Substitutions in a helical minibinder against a MerR-type protein

The target was an HTH MerR-type domain-containing protein. Its binding site ran along a leucine-rich helix dotted with charged side chains and extended onto nearby loops and another helical segment.

Target sequence: MRIGELARRTGATRRALRLYESHGLLTAERAANGYRHYDEAAARQVANIRRLQTVGFTLAEIADFHPCLGGELTAVCPASTRTIARKLAAVQEELDALTVLRDRLADLLDHAAEPAGSR

Starting binder, 72 residues in two helices: SKLIREIRAKAAKIRRMLEQLAELLSEMMEHAEREGDEAGIRVVSSLQAELASLQAQYRTLVAEIEVLIARA

Backbone model:
Amino acid sequence: MRIGELARRTGATRRALRLYESHGLLTAERAANGYRHYDEAAARQVANIRRLQTVGFTLAEIADFHPCLGGELTAVCPASTRTIARKLAAVQEELDALTVLRDRLADLLDHAAEPAGSR
Amino acid sequence: SKLIREIRAKAAKIRRMLEQLAELLSEMMEHAEREGDEAGIRVVSSLQAELASLQAQYRTLVAEIEVLIARA
């Protein structure tokens, strides 16, 4: 299939697909007529990249998956497990940040609830 | 208020990350089981345990936040 059909099937823009190629995450084959051609494996790879972006992985982090992207994203491989573990640590950092915001809200409410003349 | 909007936005971001990671790890477990990949089962199980701990922290934190927002 050509880039237009790949974009329609995966929901990716043509710009996104070219960006994936520039990062080495997607490879086109050349047809006999010289046009770029993509197969079903390319469609799977784009779907995998987009799913990882939805989870919050950057393209650089997705490049770490590269040995795994050509197959089933759900297959366990050392690169994917390492990258997932780092994303779990990033979620912990987000939870810590949310805790700080919770504490700030509690402090604001406690000050607003102080009785008049209490000092 | 700006603080409450910031809290809601960050909570929503975390919820989405947890949901997507849970789905991915569940599918990885199903794949490892189908393939008889016992080492993969152990690795994915460990990652799922880490995720479960984060999910528990998230639920507790959101429950506390909801109480505070109700006071505002």

All structures and binding outcomes here were predicted, and experiments might show otherwise. Each design was made from the template, meaning the best design so far. Substituted residues are always the binder's, and the residues they touch are the target's.

The first design was Leu18Phe + Leu21Phe + His31Asn, all in helix 1. Leu18 had touched the target's Val91, Leu21 its Lys87, and His31 its loop at Glu72, Thr74 and Ala75. For predicted binding, the set was neutral, and the template stayed. Phe21 additionally reached Phe57, Leu88 and Val91, while Asn31 only grazed the loop, so gain and loss may have cancelled.

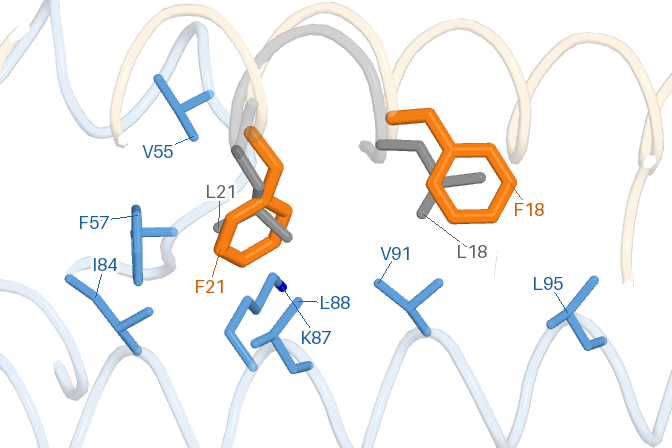
Leu21Phe and Leu18Phe near target Phe57, Lys87, Leu88 and Val91, with old side chains gray, new ones orange and target residues blue. In every panel, a dashed line is a polar contact in that particular model; only those that persist from model to model count as bonds in the text.

In Leu3Asn + Ala11His + Gln20Ile, Leu3 had rested on Leu101, Arg104 and Leu105, Ala11 had grazed Leu98, and Gln20 had met Val55. Introducing these was predicted to leave binding intact, and none was kept. Ile20 added Arg51 and Thr54, perhaps compensating for polar Asn3, which touched only Leu108.

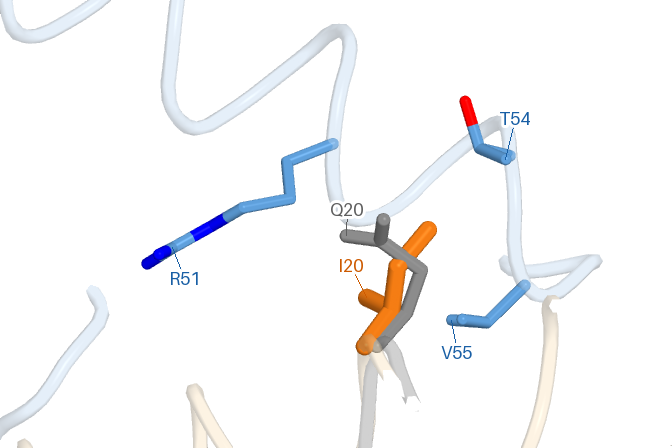
Gln20Ile beside target Arg51, Thr54 and Val55.

Ala11Arg + Leu47Met changed the same alanine and a helix 2 leucine lying against Thr81. This did essentially nothing to modelled binding, so the template stood. Met47 reached Ile84, but binder Leu25 lost it, suggesting an even trade.

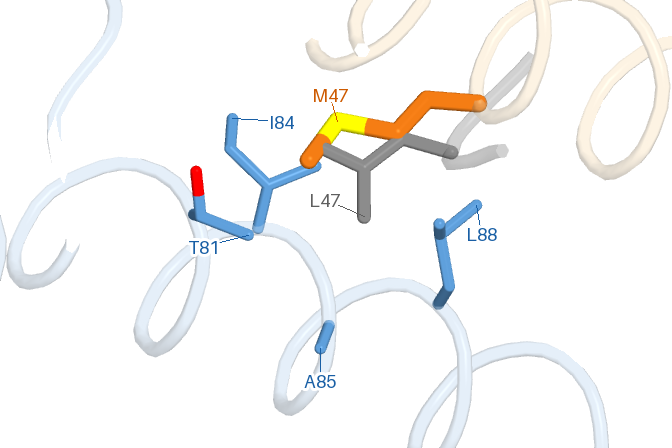
Leu47Met near target Thr81 and Ile84.

In Ile4Val + Ile7Tyr + Glu50Lys, Ile4 had grazed Leu105, Ile7 had covered Leu101 and Leu105, and Glu50 had touched Leu88. The result was a predicted equal of the template and did not replace it. Tyr7 shifted to Leu98, and Lys50 still touched Leu88, a nonpolar partner probably indifferent to the charge reversal.

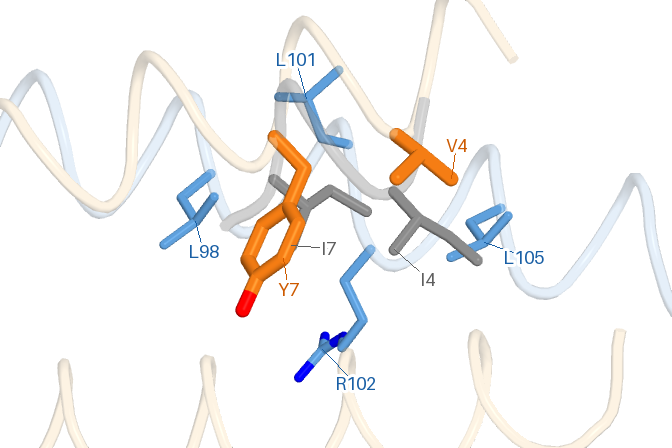
Ile7Tyr and Ile4Val near target Leu98, Leu101 and Leu105.

Next came Lys13Arg + Leu25Phe + Leu61Ile. Lys13 had formed a salt bridge with Glu94, Leu25 had touched Ile84, and Leu61 had spanned Leu98, Thr99 and Arg102. Predicted affinity stayed the same, as did the template. Arg13 kept the bridge and Phe25 added Leu88, but Ile61 retained only Leu98 and other helix 2 contacts disappeared, possibly offsetting the gain.

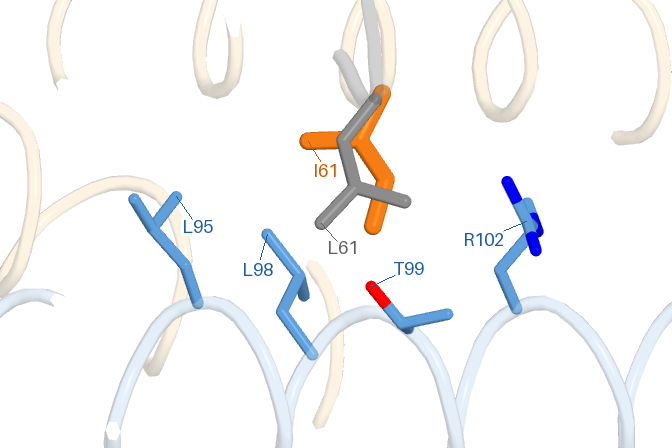
Leu61Ile near target Leu98, Thr99 and Arg102.

Lys10Ile + Glu23Gly replaced residues that had formed salt bridges with Glu94 and Arg51, respectively. The binder was expected to bind much as before, and the template remained. Both bridges vanished, while Ile10 touched Leu98. Exposed ion pairs often contribute little because water competes for the charges, which may have applied here.

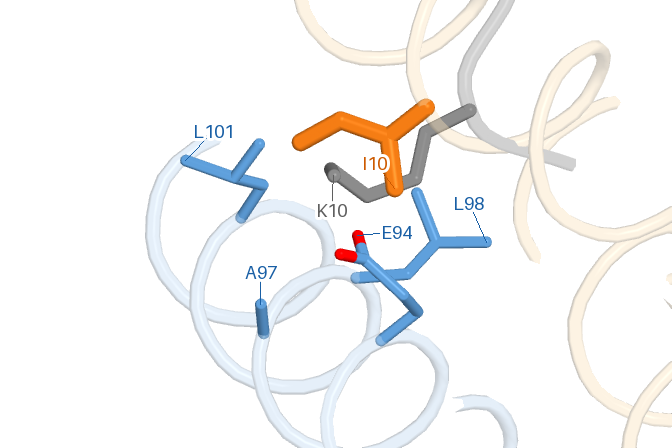
Lys10Ile near target Glu94 and Leu98.

In Lys13Arg + Tyr58Asn + Glu64Asn, Lys13 had paired with Glu94, Tyr58 had leaned on Leu95, and Glu64 had paired with Arg102. For predicted binding, the combination was beneficial, and it became the template. Both bridges were lost, Asn58 still touched Leu95, and binder Leu21 moved from target Lys87 to Phe57. A smaller residue at 58 may have let the helices settle differently, though no substitution could be credited alone.

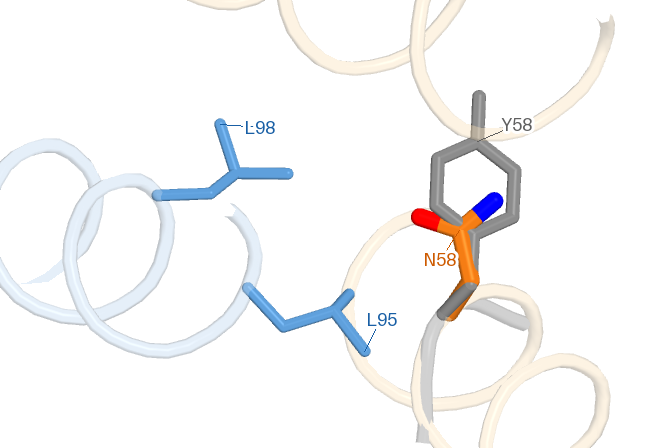
Tyr58Asn beside target Leu95 and Leu98.

Glu6Arg + Leu25Tyr altered residues that had touched Leu101 and Ile84, respectively. Introducing them lowered predicted binding, and they were dropped. Arg6 sat near the target's Arg104, and Tyr25 added Leu88. Repulsion between like charges, or a hydroxyl among nonpolar groups, could have been responsible.

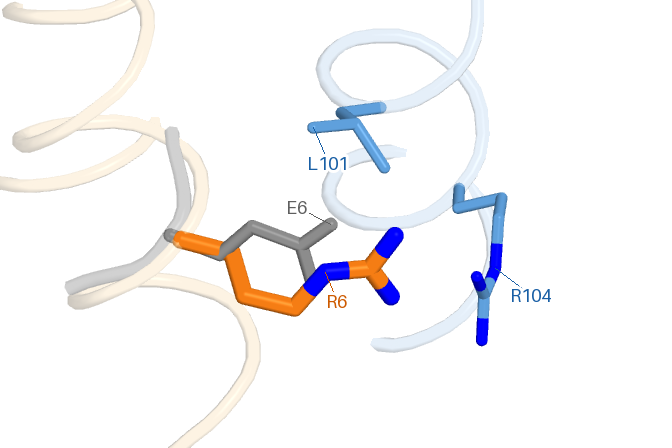
Glu6Arg beside target Leu101 and Arg104.

In Met17Asp + His31Tyr + Gly40Asn, Met17 had lain against Lys87 and Val91, His31 against Thr74 and Ala75, and Gly40 just beside Val76. The variant reduced modelled binding relative to the template and was discarded. Tyr31 added Glu72 and Asn40 met Val76, but Asp17 had no lasting contact. A short, charged side chain was probably a poor replacement for methionine's packing.

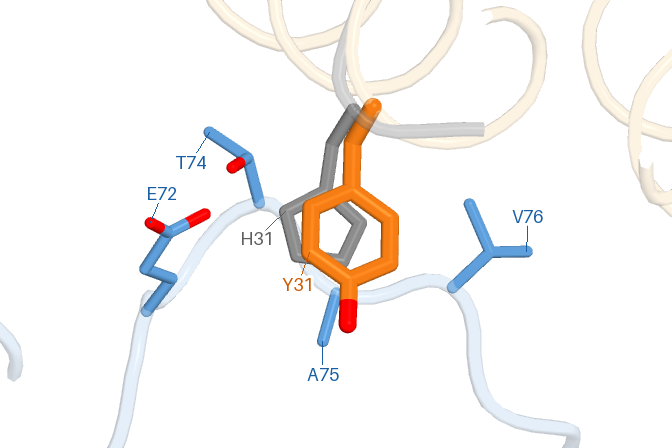
His31Tyr near target Glu72, Thr74 and Ala75.

In Ile7Val + Ile14Thr, Ile7 had touched Leu98, Leu101 and Leu105, and Ile14 had touched Glu94, Leu95 and Leu98. The pair left an equally good binder by prediction and was not adopted. Val7 lost Leu105, and Thr14 merely brushed Val91. The contacts did not explain this tolerance.

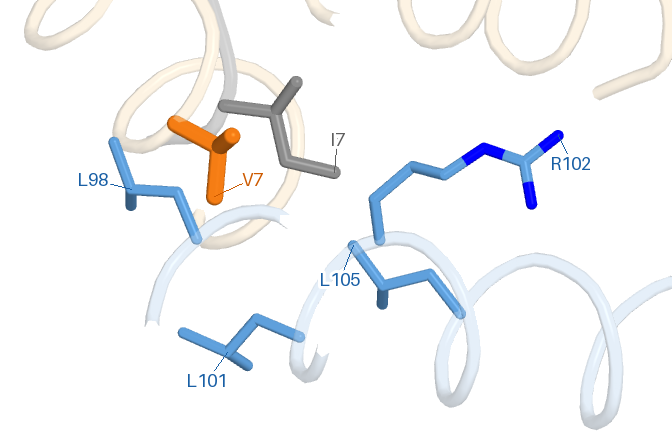
Ile7Val near target Leu98, Leu101 and Leu105.

Leu3Val + Met28Tyr + Asn58Phe followed. Leu3 had met Arg104 and Leu105, Met28 had nestled among Thr74, Val76 and Ile84, and Asn58 had touched Leu95. Predicted affinity went down, so the template stayed. Val3 moved to Leu108 and Phe58 added Leu98, while Tyr28 exchanged the loop residues for Ser80. Either ring may have been too bulky.

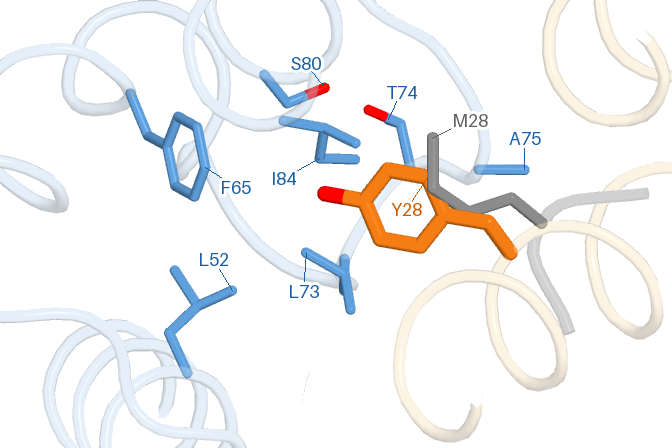
Met28Tyr near target Thr74, Ser80 and Ile84.

Met28Leu + Leu54Tyr + Leu68Trp changed that methionine and two helix 2 leucines. Leu54 had covered Leu88, Val91, Gln92 and Leu95, and Leu68 had covered Arg102, Leu105 and Ala106. The design was expected to bind less avidly and was set aside. Leu28 lost Ile84, Tyr54 gained no partners, Trp68 traded Leu105 for Leu109, and binder Gln57 lost its hydrogen bond to Gln92. Shorter reach at 28 or crowding along helix 2 might have been the cause.

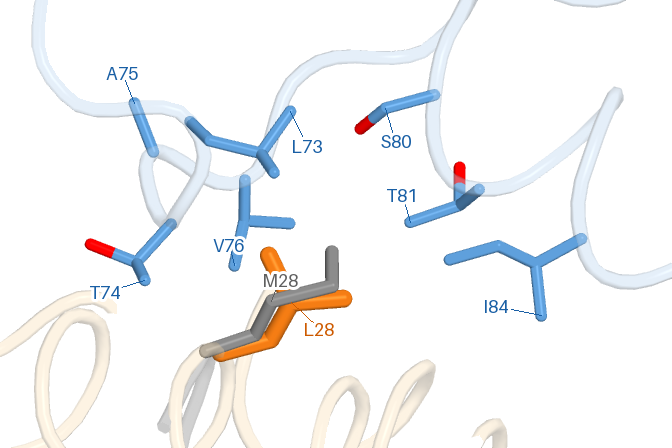
Met28Leu near target Thr74, Val76 and Ile84.

In Leu3Val + Lys10Ala, Leu3 had touched Arg104 and Leu105, while Lys10 had paired with Glu94 and lain across Leu98 and Leu101. For computed binding, the pair was beneficial, and this design became the template. Val3 met Leu101, Ala10 kept Leu98, and binder Arg13 took over the bridge to Glu94. Smaller side chains may have seated this end of helix 1 better.

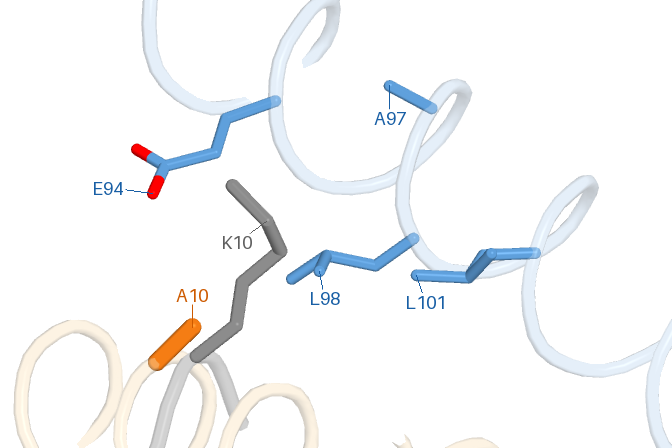
Lys10Ala near target Glu94, Leu98 and Leu101.

In Leu18Met + Leu21Ala + Leu25Val, Leu18 had grazed Leu88 and Val91, Leu21 had rested on Val55 and Phe57, and Leu25 on Ile84. Introducing these lowered predicted binding, and none was kept. Met18 touched Val91 and Val25 held Ile84, but Ala21 lost both partners, probably leaving a hydrophobic patch underfilled.

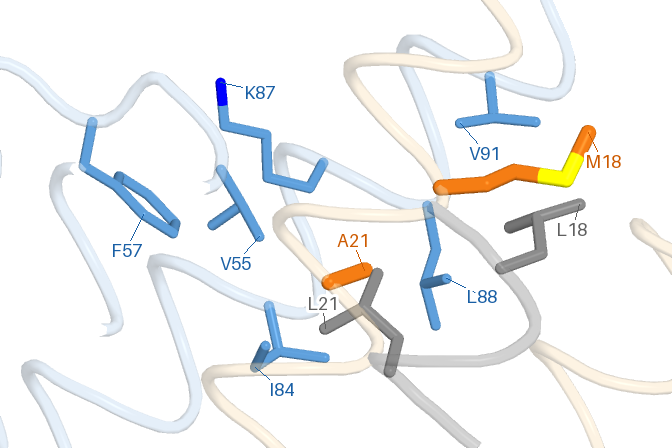
Leu21Ala and Leu18Met near target Val55, Phe57 and Val91.

Met28His + Asn58Val replaced the methionine among Thr74, Val76 and Ile84 and the asparagine on Leu95. It reduced modelled binding, leaving the template in place. Val58 kept Leu95, but His28 lost Ile84 as Leu28 had, suggesting that methionine's flexible length helped span loop and helix.

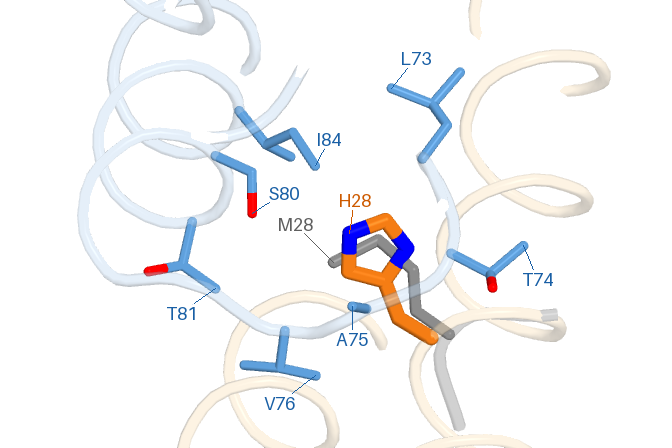
Met28His near target Thr74, Val76 and Ile84.

In Val3Leu + Glu30Asp + Asn58Asp, Val3 had touched Leu101, Glu30 had lacked a regular partner, and Asn58 had touched Leu95. The set left a predicted weaker binder and was dropped. Leu3 returned to Arg104 and Leu105, and Asp58 hardly reached Leu95. A charge beside that leucine may have been costly, although the reversion at 3 could also have contributed.

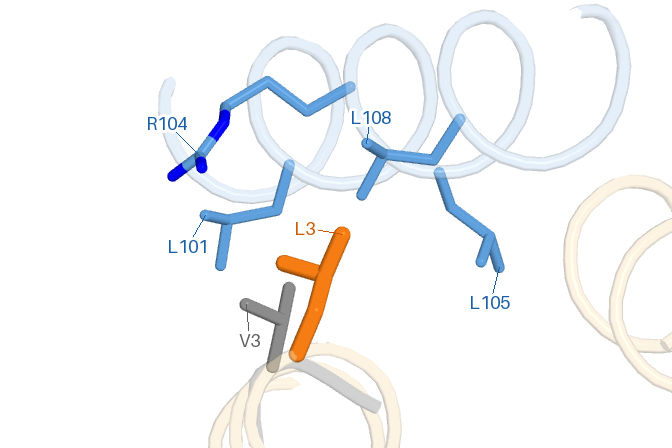
Val3Leu near target Leu101, Arg104 and Leu105.

In Arg13Lys + Leu24Phe + Asn64Glu, Arg13 had paired with Glu94, Leu24 had touched Leu73, and Asn64 had touched Arg102. Predicted affinity went down, and the template stayed. Lys13 lost the bridge, yet Glu64 formed one with Arg102, and Phe24 added Leu52, Thr74 and Ile84. The lost bridge or crowding by the ring may have mattered, but the contacts gave no clear answer.

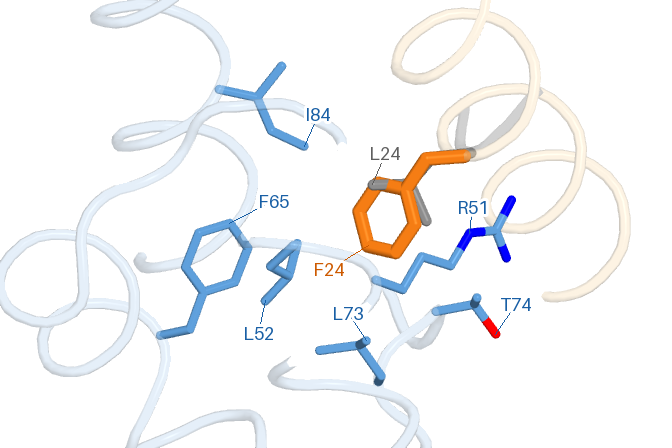
Leu24Phe near target Leu52, Leu73, Thr74 and Ile84.

The best design overall carried Leu3Val + Lys10Ala + Lys13Arg + Tyr58Asn + Glu64Asn. It was predicted to bind better than the start, with a confidently modelled interface.

Final sequence: SKVIREIRAAAARIRRMLEQLAELLSEMMEHAEREGDEAGIRVVSSLQAELASLQAQNRTLVANIEVLIARA

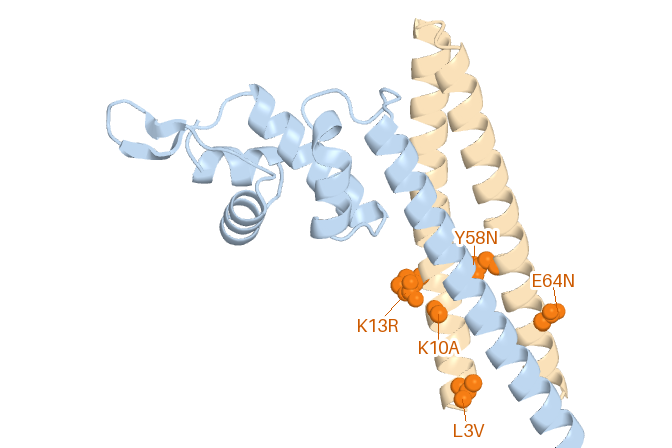
The final complex, with the target pale blue, the binder pale orange and side chains that differ from the start as orange spheres.

Against this target, the predictions favored a largely aliphatic binding face. On binder helix 1, that meant Met17 against the target helix, Leu21 on Val55 and Phe57, Leu24 on Leu73, and flexible Met28 reaching both the loop and Ile84. On helix 2, Leu47, Leu51, Leu54, Leu61 and Leu68 followed the target helix. Binder Glu27, Arg13 and Arg71 met opposite charges at target Arg51, Glu94 and Asp110, and binder His31 and Gln57 supplied hydrogen bonds, although several starting salt bridges appeared dispensable.

The predictions also favored small side chains at binder positions 3 and 10 together, and neutral asparagines at 58 and 64. They disfavored designs with aspartate at 17 or 58, alanine at 21, arginine at 6 near target Arg104, replacements for Met28, or aromatic rings at 24, 54 or 68. Because substitutions always came in groups, each of these preferences remained an inference.